# A nanobody against an Alteromonadales methyltransferase

The target was a methylated-DNA--protein-cysteine methyltransferase from Alteromonadales, possibly a single domain of it. Enzymes of this family repair DNA by moving a methyl group from a damaged base onto their own cysteine.

Target sequence: MNKNEKIQYIARLIPSGKVATYGQVADLAGFPNGARMVGRALAAAPEGSQIPWHRIINSQGKISLPKDSNAYREQMERLRSEGVIITNGKIKMSEYCWHPDSATLILSIPF

Starting nanobody: QVQLQESGGGLVQPGGSLRLSCAASGTVANGFYVGWYRQAPGKERELVASIFDGIYIYYAESVEGRFTISRDNVKNTLYLQMNSLKPEDTAMYYCRDRVHNSWGQGTQVTVSS

Predicted complex (target, then binder):
């Protein structure tokens, strides 16, 4: 798998009701300090990939979109429907951050 | 519900240029997760260019360096500037709102001498 496909693979594993940061997704895909690579991988996602982009948030635990945007509202609504509590655009990461076993997960990534 | 309408297609000679436009109504105006796709006769629809989070841009290898995706948030419009067109670029071109999984009706681009 190329870099984008590895990142897309990890992103699809984020469970409903959990979130991950861009940096966390990059780290788990094998690209430390690669948070920007995640945005590019989402842009490159093929049709029908159904990547849960709404479960990926910034390092501060925030939805980074403008609060008056329709995309912000859509991300918030999808997360809330999955049981994630959002207050002033922030998520309590101690409760909702995805904590997979990173060693096991990294070893499972197809080449 | 989101409505998308492509325009700007046509017949052009090899090496020519076209600018496609995608006018959006409803909730897609911000261009958060949008893309251009194309489908040539007998082929599957393929992603040509995409924007995620308003700033992350992807181009298919076959068009990189020749095509430019952009948007105008004031006009609520997504563009695809296509330069150095080749016969292989002949296809129906579609815009898509990837947040709401909405498609336009398409605009035909034909590159022929």

All structures and changes in binding described here came from computation, not experiment. Residues are numbered sequentially along each chain, not by an antibody scheme.

The site on the target comprised helical residues Y22, R36, G39, R40, L42, A43, A44, W53, N70, A71, E74, Q75 and R78, along with loop residues A45, P46, E47, I51, S64 and L65. Mutations always refer to the nanobody, and the starting design served as the first lead.

## CDR1 and CDR2 around target W53 and Y22

F32→W + S50→K ranked far worse than the start. Binder F32 had rested against target W53, L65 and A71, while binder S50 hydrogen-bonded to the backbone of target A43. Both replacements were larger and may have crowded the interface, but no reliable bound structure emerged to show this.

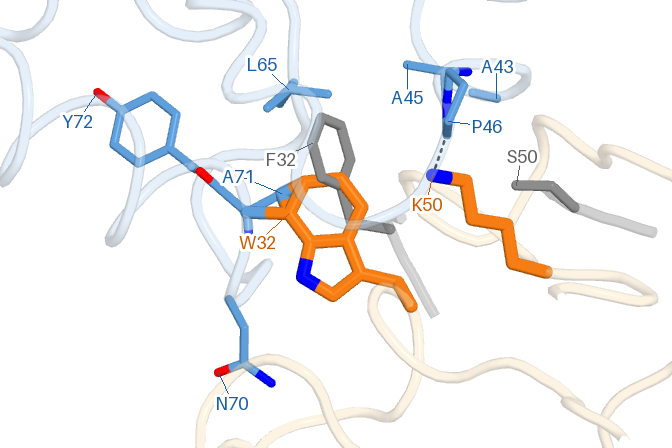
F32→W + S50→K near target A43, L65 and A71, with old side chains in gray, new ones in orange and target residues in blue. Dashes in these pictures mark polar contacts in a single prediction; the text goes by what most predictions agree on, which may be fewer bonds.

Y33→W was predicted to stabilize the complex and became the current lead. The CDR1 tyrosine had contacted target L42 and W53 and hydrogen-bonded to the L42 backbone. Tryptophan gave up L42, kept W53 and reached A45 and I51, so its broader ring probably suited this nonpolar patch. Binder D53 and Y56 also picked up target Y22, although some contacts with target G39, R40 and A43 were lost.

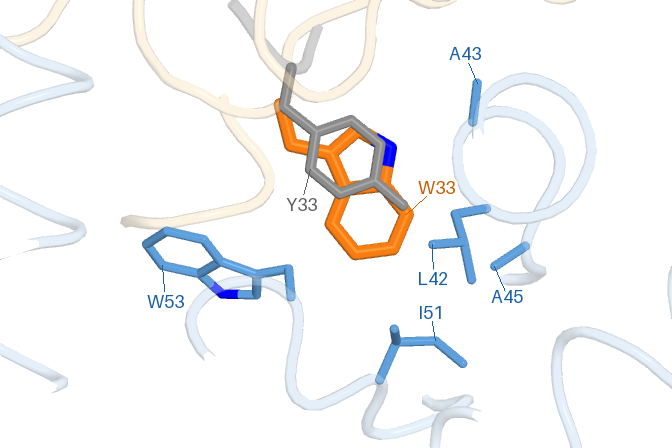
Y33→W with target L42, A43, A45, I51 and W53.

With V28→G + W33→N, predicted affinity decreased sharply, and the complex could not be modelled with confidence. Binder V28 had only grazed target N70, whereas W33 had covered target A45, I51 and W53. A small polar side chain on that hydrophobic surface was the likelier problem, though it was not tested alone.

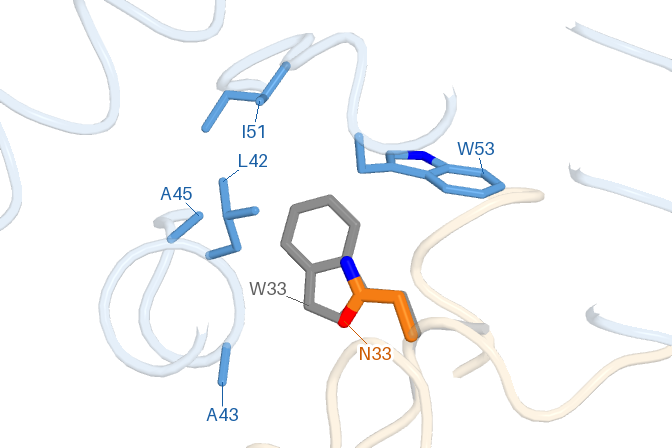
W33→N beside target A45, I51 and W53.

D53→N scored below the current lead. In CDR2, asparagine preserved the aspartate's hydrogen bond to target Y22 but lost the close packing against that residue. This small difference did not clearly explain the drop.

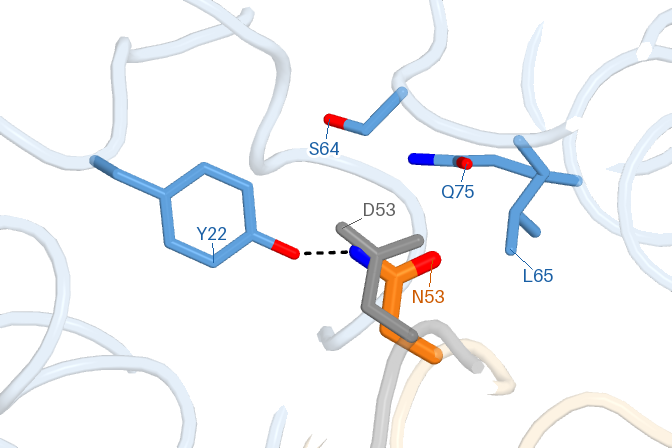
D53→N near target Y22, S64 and L65.

N30→G + Y56→L was predicted to destabilize the complex severely. Binder N30 had made only marginal contact with target A71, while Y56 in CDR2 lay against target Y22, R36 and G39. Leucine may have been a poor substitute for a flat ring there, and glycine may have loosened CDR1, but the model was too uncertain to tell.

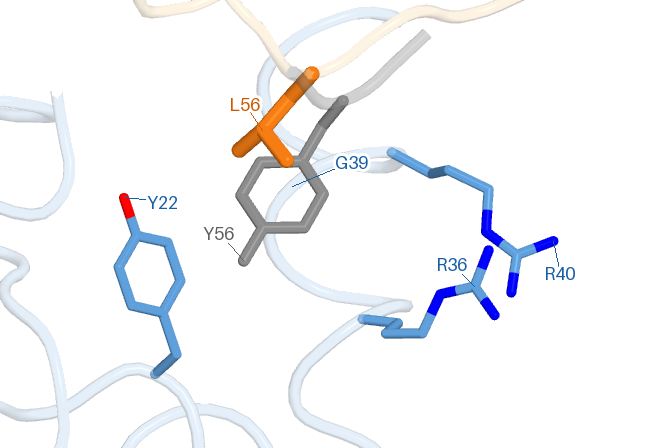
Y56→L among target Y22, R36, G39 and R40.

## CDR1 and CDR3 along the helix bearing target N70

V28→G + H100→N ranked better and was carried forward as the current lead. Neither new residue held a persistent contact, and the hydrogen bond from binder H100 to target E74 disappeared. Nearby, however, the backbone of binder A29 bonded to target N70, and binder N30 settled against target N70 and A71. Glycine may have let CDR1 lie closer to the helix, although the two mutations were not separated.

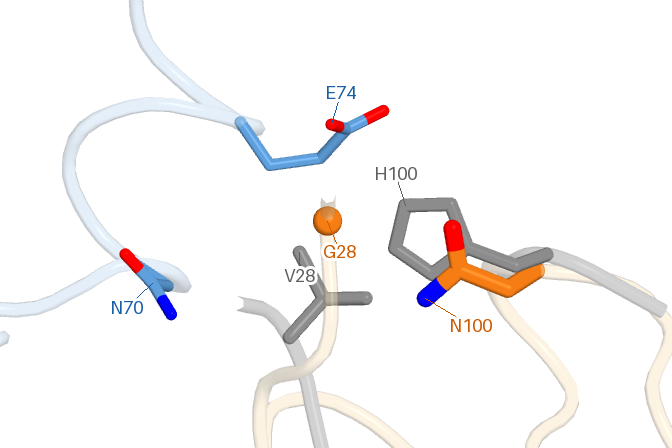
V28→G + H100→N with target N70 and E74.

F32→V was predicted to diminish binding. The phenylalanine had spanned target W53, L65, A71 and Q75, and valine reached only W53 and A71. Binder W33 also traded target I51 for L42. The shorter side chain apparently left this hydrophobic pocket underfilled.

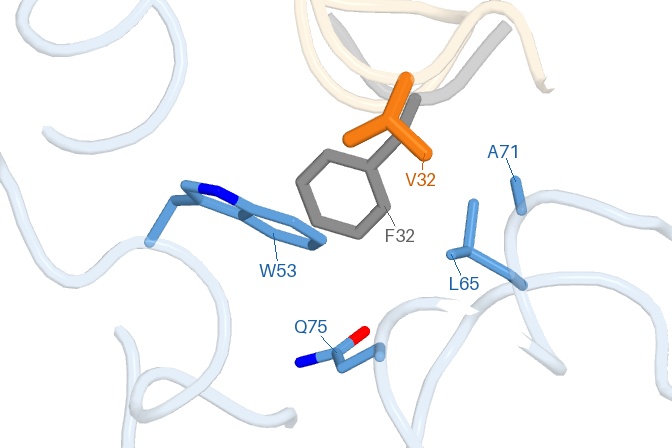
F32→V among target W53, L65, A71 and Q75.

## Target E47 and the CDR2 surface

N30→Q + Y56→R + R96→H scored far below the current lead, without yielding a dependable binding mode. The mutations altered binder N30 against target N70 and A71, Y56 against target Y22, R36 and G39, and the CDR3 salt bridge from R96 to target E47. An arginine near target R36 could be repelled, and histidine is short and mostly neutral, but the blame could not be assigned.

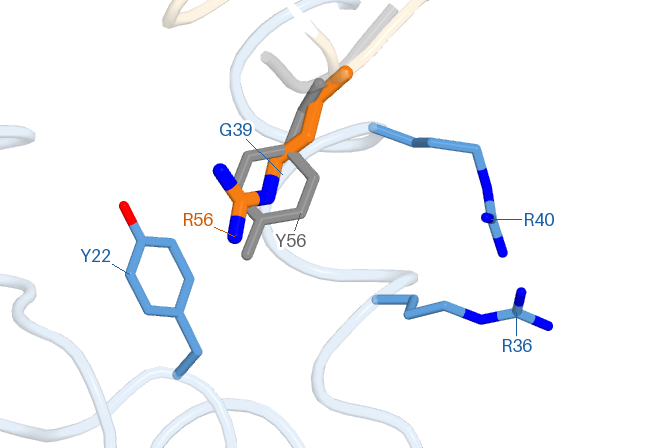
Y56→R near target Y22, R36, G39 and R40.

R96→K + R98→W ranked much worse. Both binder arginines had formed salt bridges with target E47, and R98 had also hydrogen-bonded to the backbone of target A45 and P46. Lysine only brushed E47 despite its charge, and tryptophan hardly reached A45. Binder Y37, in the framework, lost its hydrogen bond to E47 too. This loop seemed to suit arginine's reach and multiple hydrogen-bond donors.

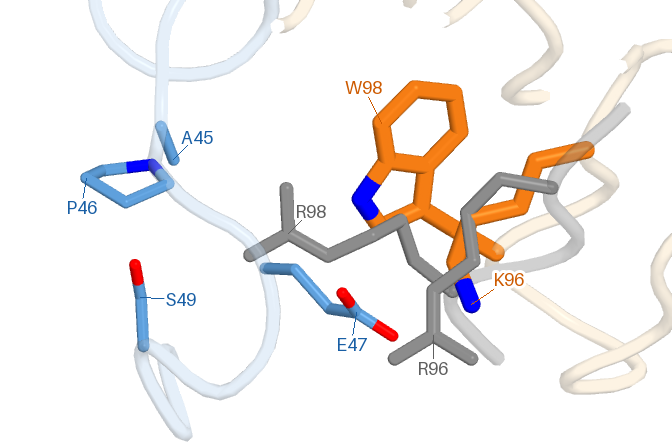
R96→K + R98→W beside target A45, P46 and E47.

Predicted affinity decreased with Y56→F + I57→T + R96→S. Phenylalanine kept the tyrosine's contacts with target Y22, R36 and G39, and position 57 remained peripheral. Serine abandoned the salt bridge to target E47, and binder Y37 lost its hold on that glutamate. Framework R45 of the binder formed a new salt bridge to it, which may have cushioned the loss.

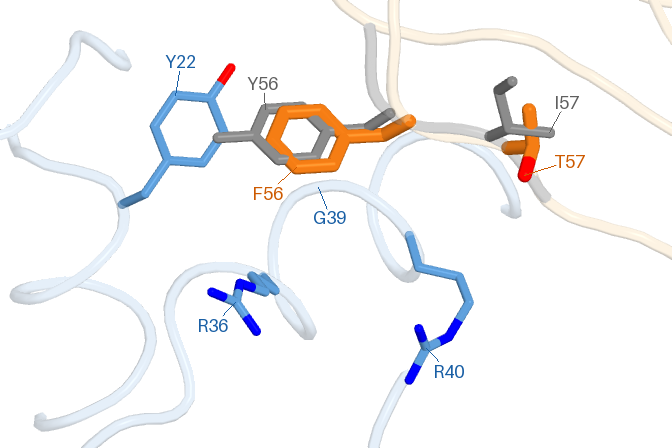
Y56→F + I57→T near target Y22, R36, G39 and R40.

The CDR2 variant F52→M + D53→V + Y58→F was predicted to destabilize the complex. Methionine retained target L42, A43 and W53 but no longer reached Y22. Valine also left Y22, giving up a hydrogen bond and meeting target W53, L65 and A71, while binder F32 slipped off W53. Position 58 kept its contacts with target R40, A43 and A44, so the rearrangement around the other two mutations seemed the more probable cause.

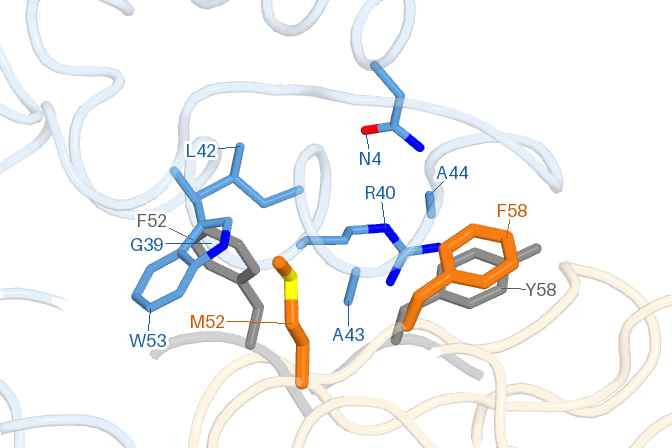
F52→M + Y58→F with target R40, L42, A43, A44 and W53.

D53→N, this time on a lead carrying G28 and N100, left predicted affinity about unchanged. Again the hydrogen bond to target Y22 survived while the packing was lost, and binder W33 shifted from target I51 to L42. The charge appeared dispensable in this background, but the contacts did not reveal why the earlier test had differed.

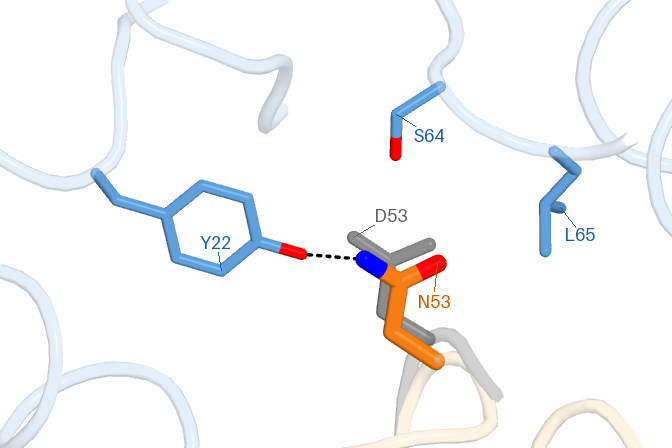
D53→N with target Y22, S64 and L65.

F32→M + Y56→F + R98→F was predicted to diminish binding greatly, and no trustworthy complex was obtained. Phenylalanine at 56 had previously preserved that position's contacts, which pointed toward the other mutations. Methionine removed the ring beside target W53 and L65, and phenylalanine at 98 could neither pair with target E47 nor hydrogen-bond to the neighboring backbone.

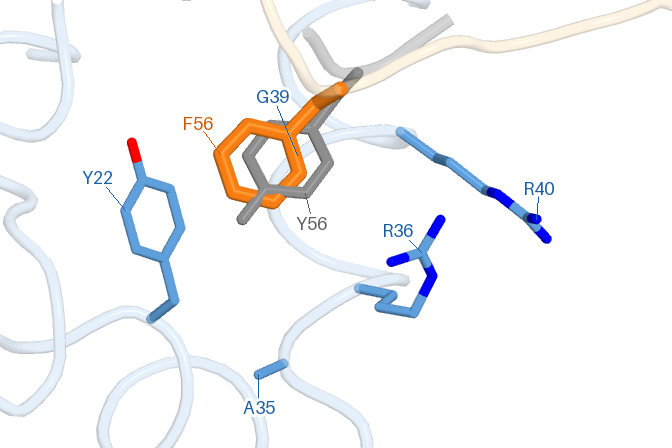
Y56→F beside target Y22, R36 and G39.

R96→Y alone scored far below the current lead. Tyrosine leaned on target E47 but could not replace the salt bridge. Binder R98 lost its own salt bridge to E47, and the hydrogen bond from binder Y37 moved to the glutamate's backbone. R96 therefore seemed to support a whole polar network, which a bulky neutral ring disrupted.

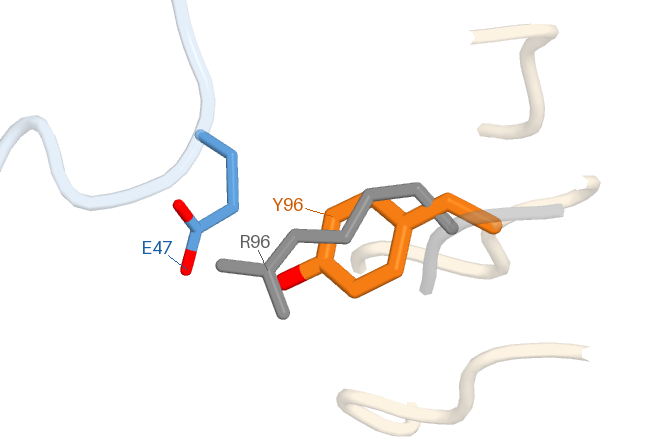
R96→Y with target E47.

## Target E74 and the patch around L42

N30→H + S50→M ranked level with the current lead and was not kept. Histidine touched target N70 and A71, as asparagine had. Methionine exchanged the serine's hydrogen bond to target A43 for nonpolar contact, while binder W33 bonded to that backbone instead. Binder D53 gained a hydrogen bond to target S64, and Y58 and V99 lost some packing, so gains and losses may have cancelled.

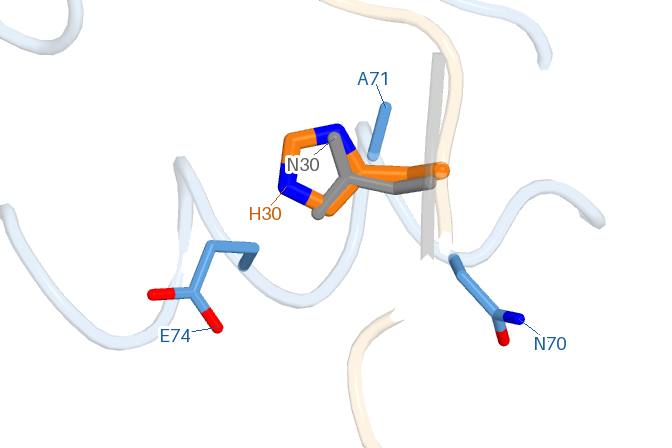
N30→H near target N70, A71 and E74.

N30→H + D53→N + N100→H was predicted to boost binding and became the current lead. Binder H30 kept target N70 and A71 and added a hydrogen bond to E74. The restored H100 bonded to E74 as well, where asparagine had made no lasting contact, and binder N53 held its bond to target Y22. Since D53→N alone had been neutral on the same lead, the histidines around the glutamate were a plausible source of the gain, though neither was isolated.

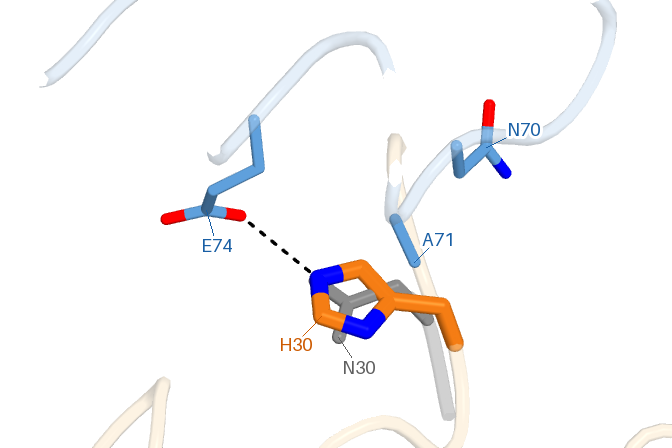
N30→H with target N70, A71 and E74.

F52→W made no appreciable difference to predicted affinity and was not adopted. Tryptophan kept target L42, A43 and W53, added G39 and I51, and swapped packing against Y22 for a hydrogen bond. Binder W33 lost contact with target W53, however, suggesting that the two large rings competed for the same surface.

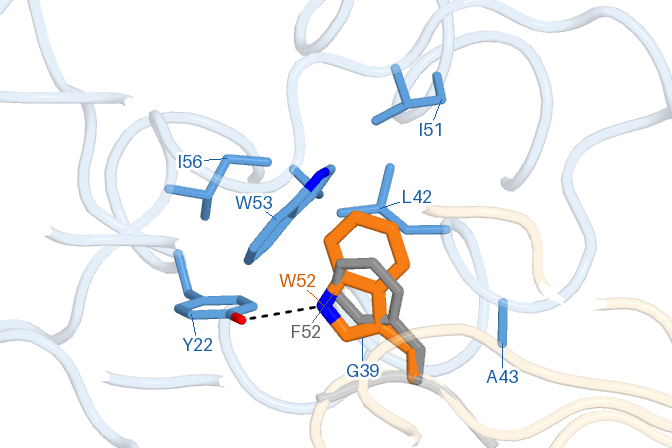
F52→W among target Y22, G39, L42, A43, I51 and W53.

G28→R + F52→M ranked far worse than the current lead. Arginine gained salt bridges to target E74 and E77, where glycine had only skimmed N70. Methionine kept target L42 and A43 but lost Y22 and W53, and binder W33, Y37 and L47 each shed packing. The new charge pairs apparently could not offset a looser core, although losing the glycine may also have mattered.

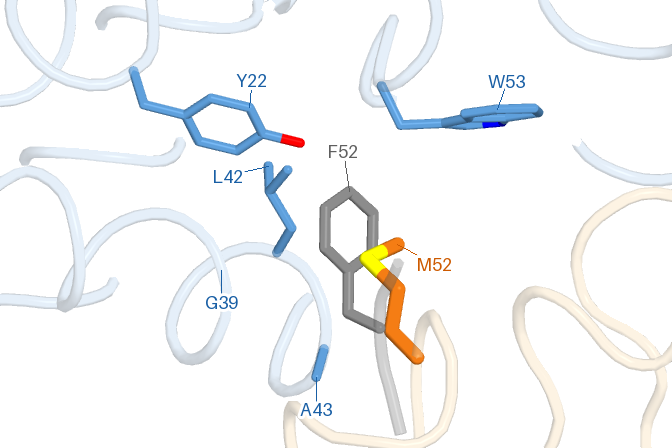
F52→M beside target Y22, L42, A43 and W53.

## The resulting interface

The best design came from N30→H + D53→N + N100→H. With position 100 back to histidine, it differed from the start by V28→G + N30→H + Y33→W + D53→N. It ranked far better than the start, and its interface was modelled with confidence.

Final nanobody: QVQLQESGGGLVQPGGSLRLSCAASGTGAHGFWVGWYRQAPGKERELVASIFNGIYIYYAESVEGRFTISRDNVKNTLYLQMNSLKPEDTAMYYCRDRVHNSWGQGTQVTVSS

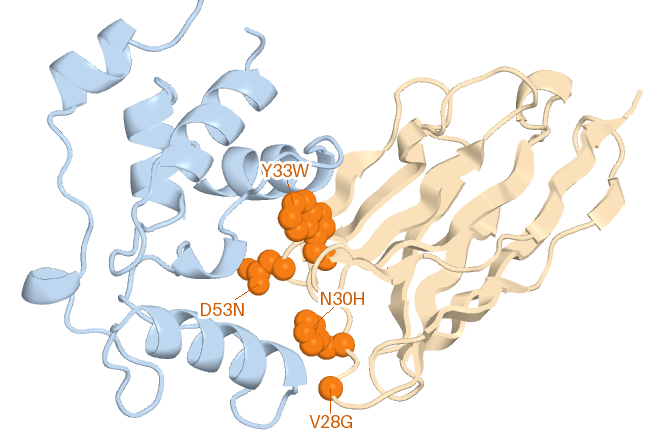
The whole final complex, with the target in pale blue, the nanobody in pale orange and side chains that differ from the start as orange spheres.

The predictions favored an aromatic core around target W53: binder F32 toward target L65 and A71, W33 toward A45 and I51, and F52 toward Y22, L42 and A43. Rings at binder 56 and 58 covered the adjoining helix, and contacts there survived without the tyrosine hydroxyls. Binder V99 added packing against target W53 and a backbone hydrogen bond to R78.

Around that core, the models favored binder R96 and R98, supported by Y37, at target E47, and a hydrogen-bonding side chain at binder 53 for target Y22. Along the helix bearing target N70 and E74, they favored glycine at binder 28 and histidines at 30 and 100, though these gains came only in combinations.

The clearest changes to avoid, by these predictions, were shrinking binder F32 and replacing R96 with a neutral ring. Every variant that replaced R98, or put a nonaromatic residue at 33, 52 or 56, also ranked worse, always alongside other mutations.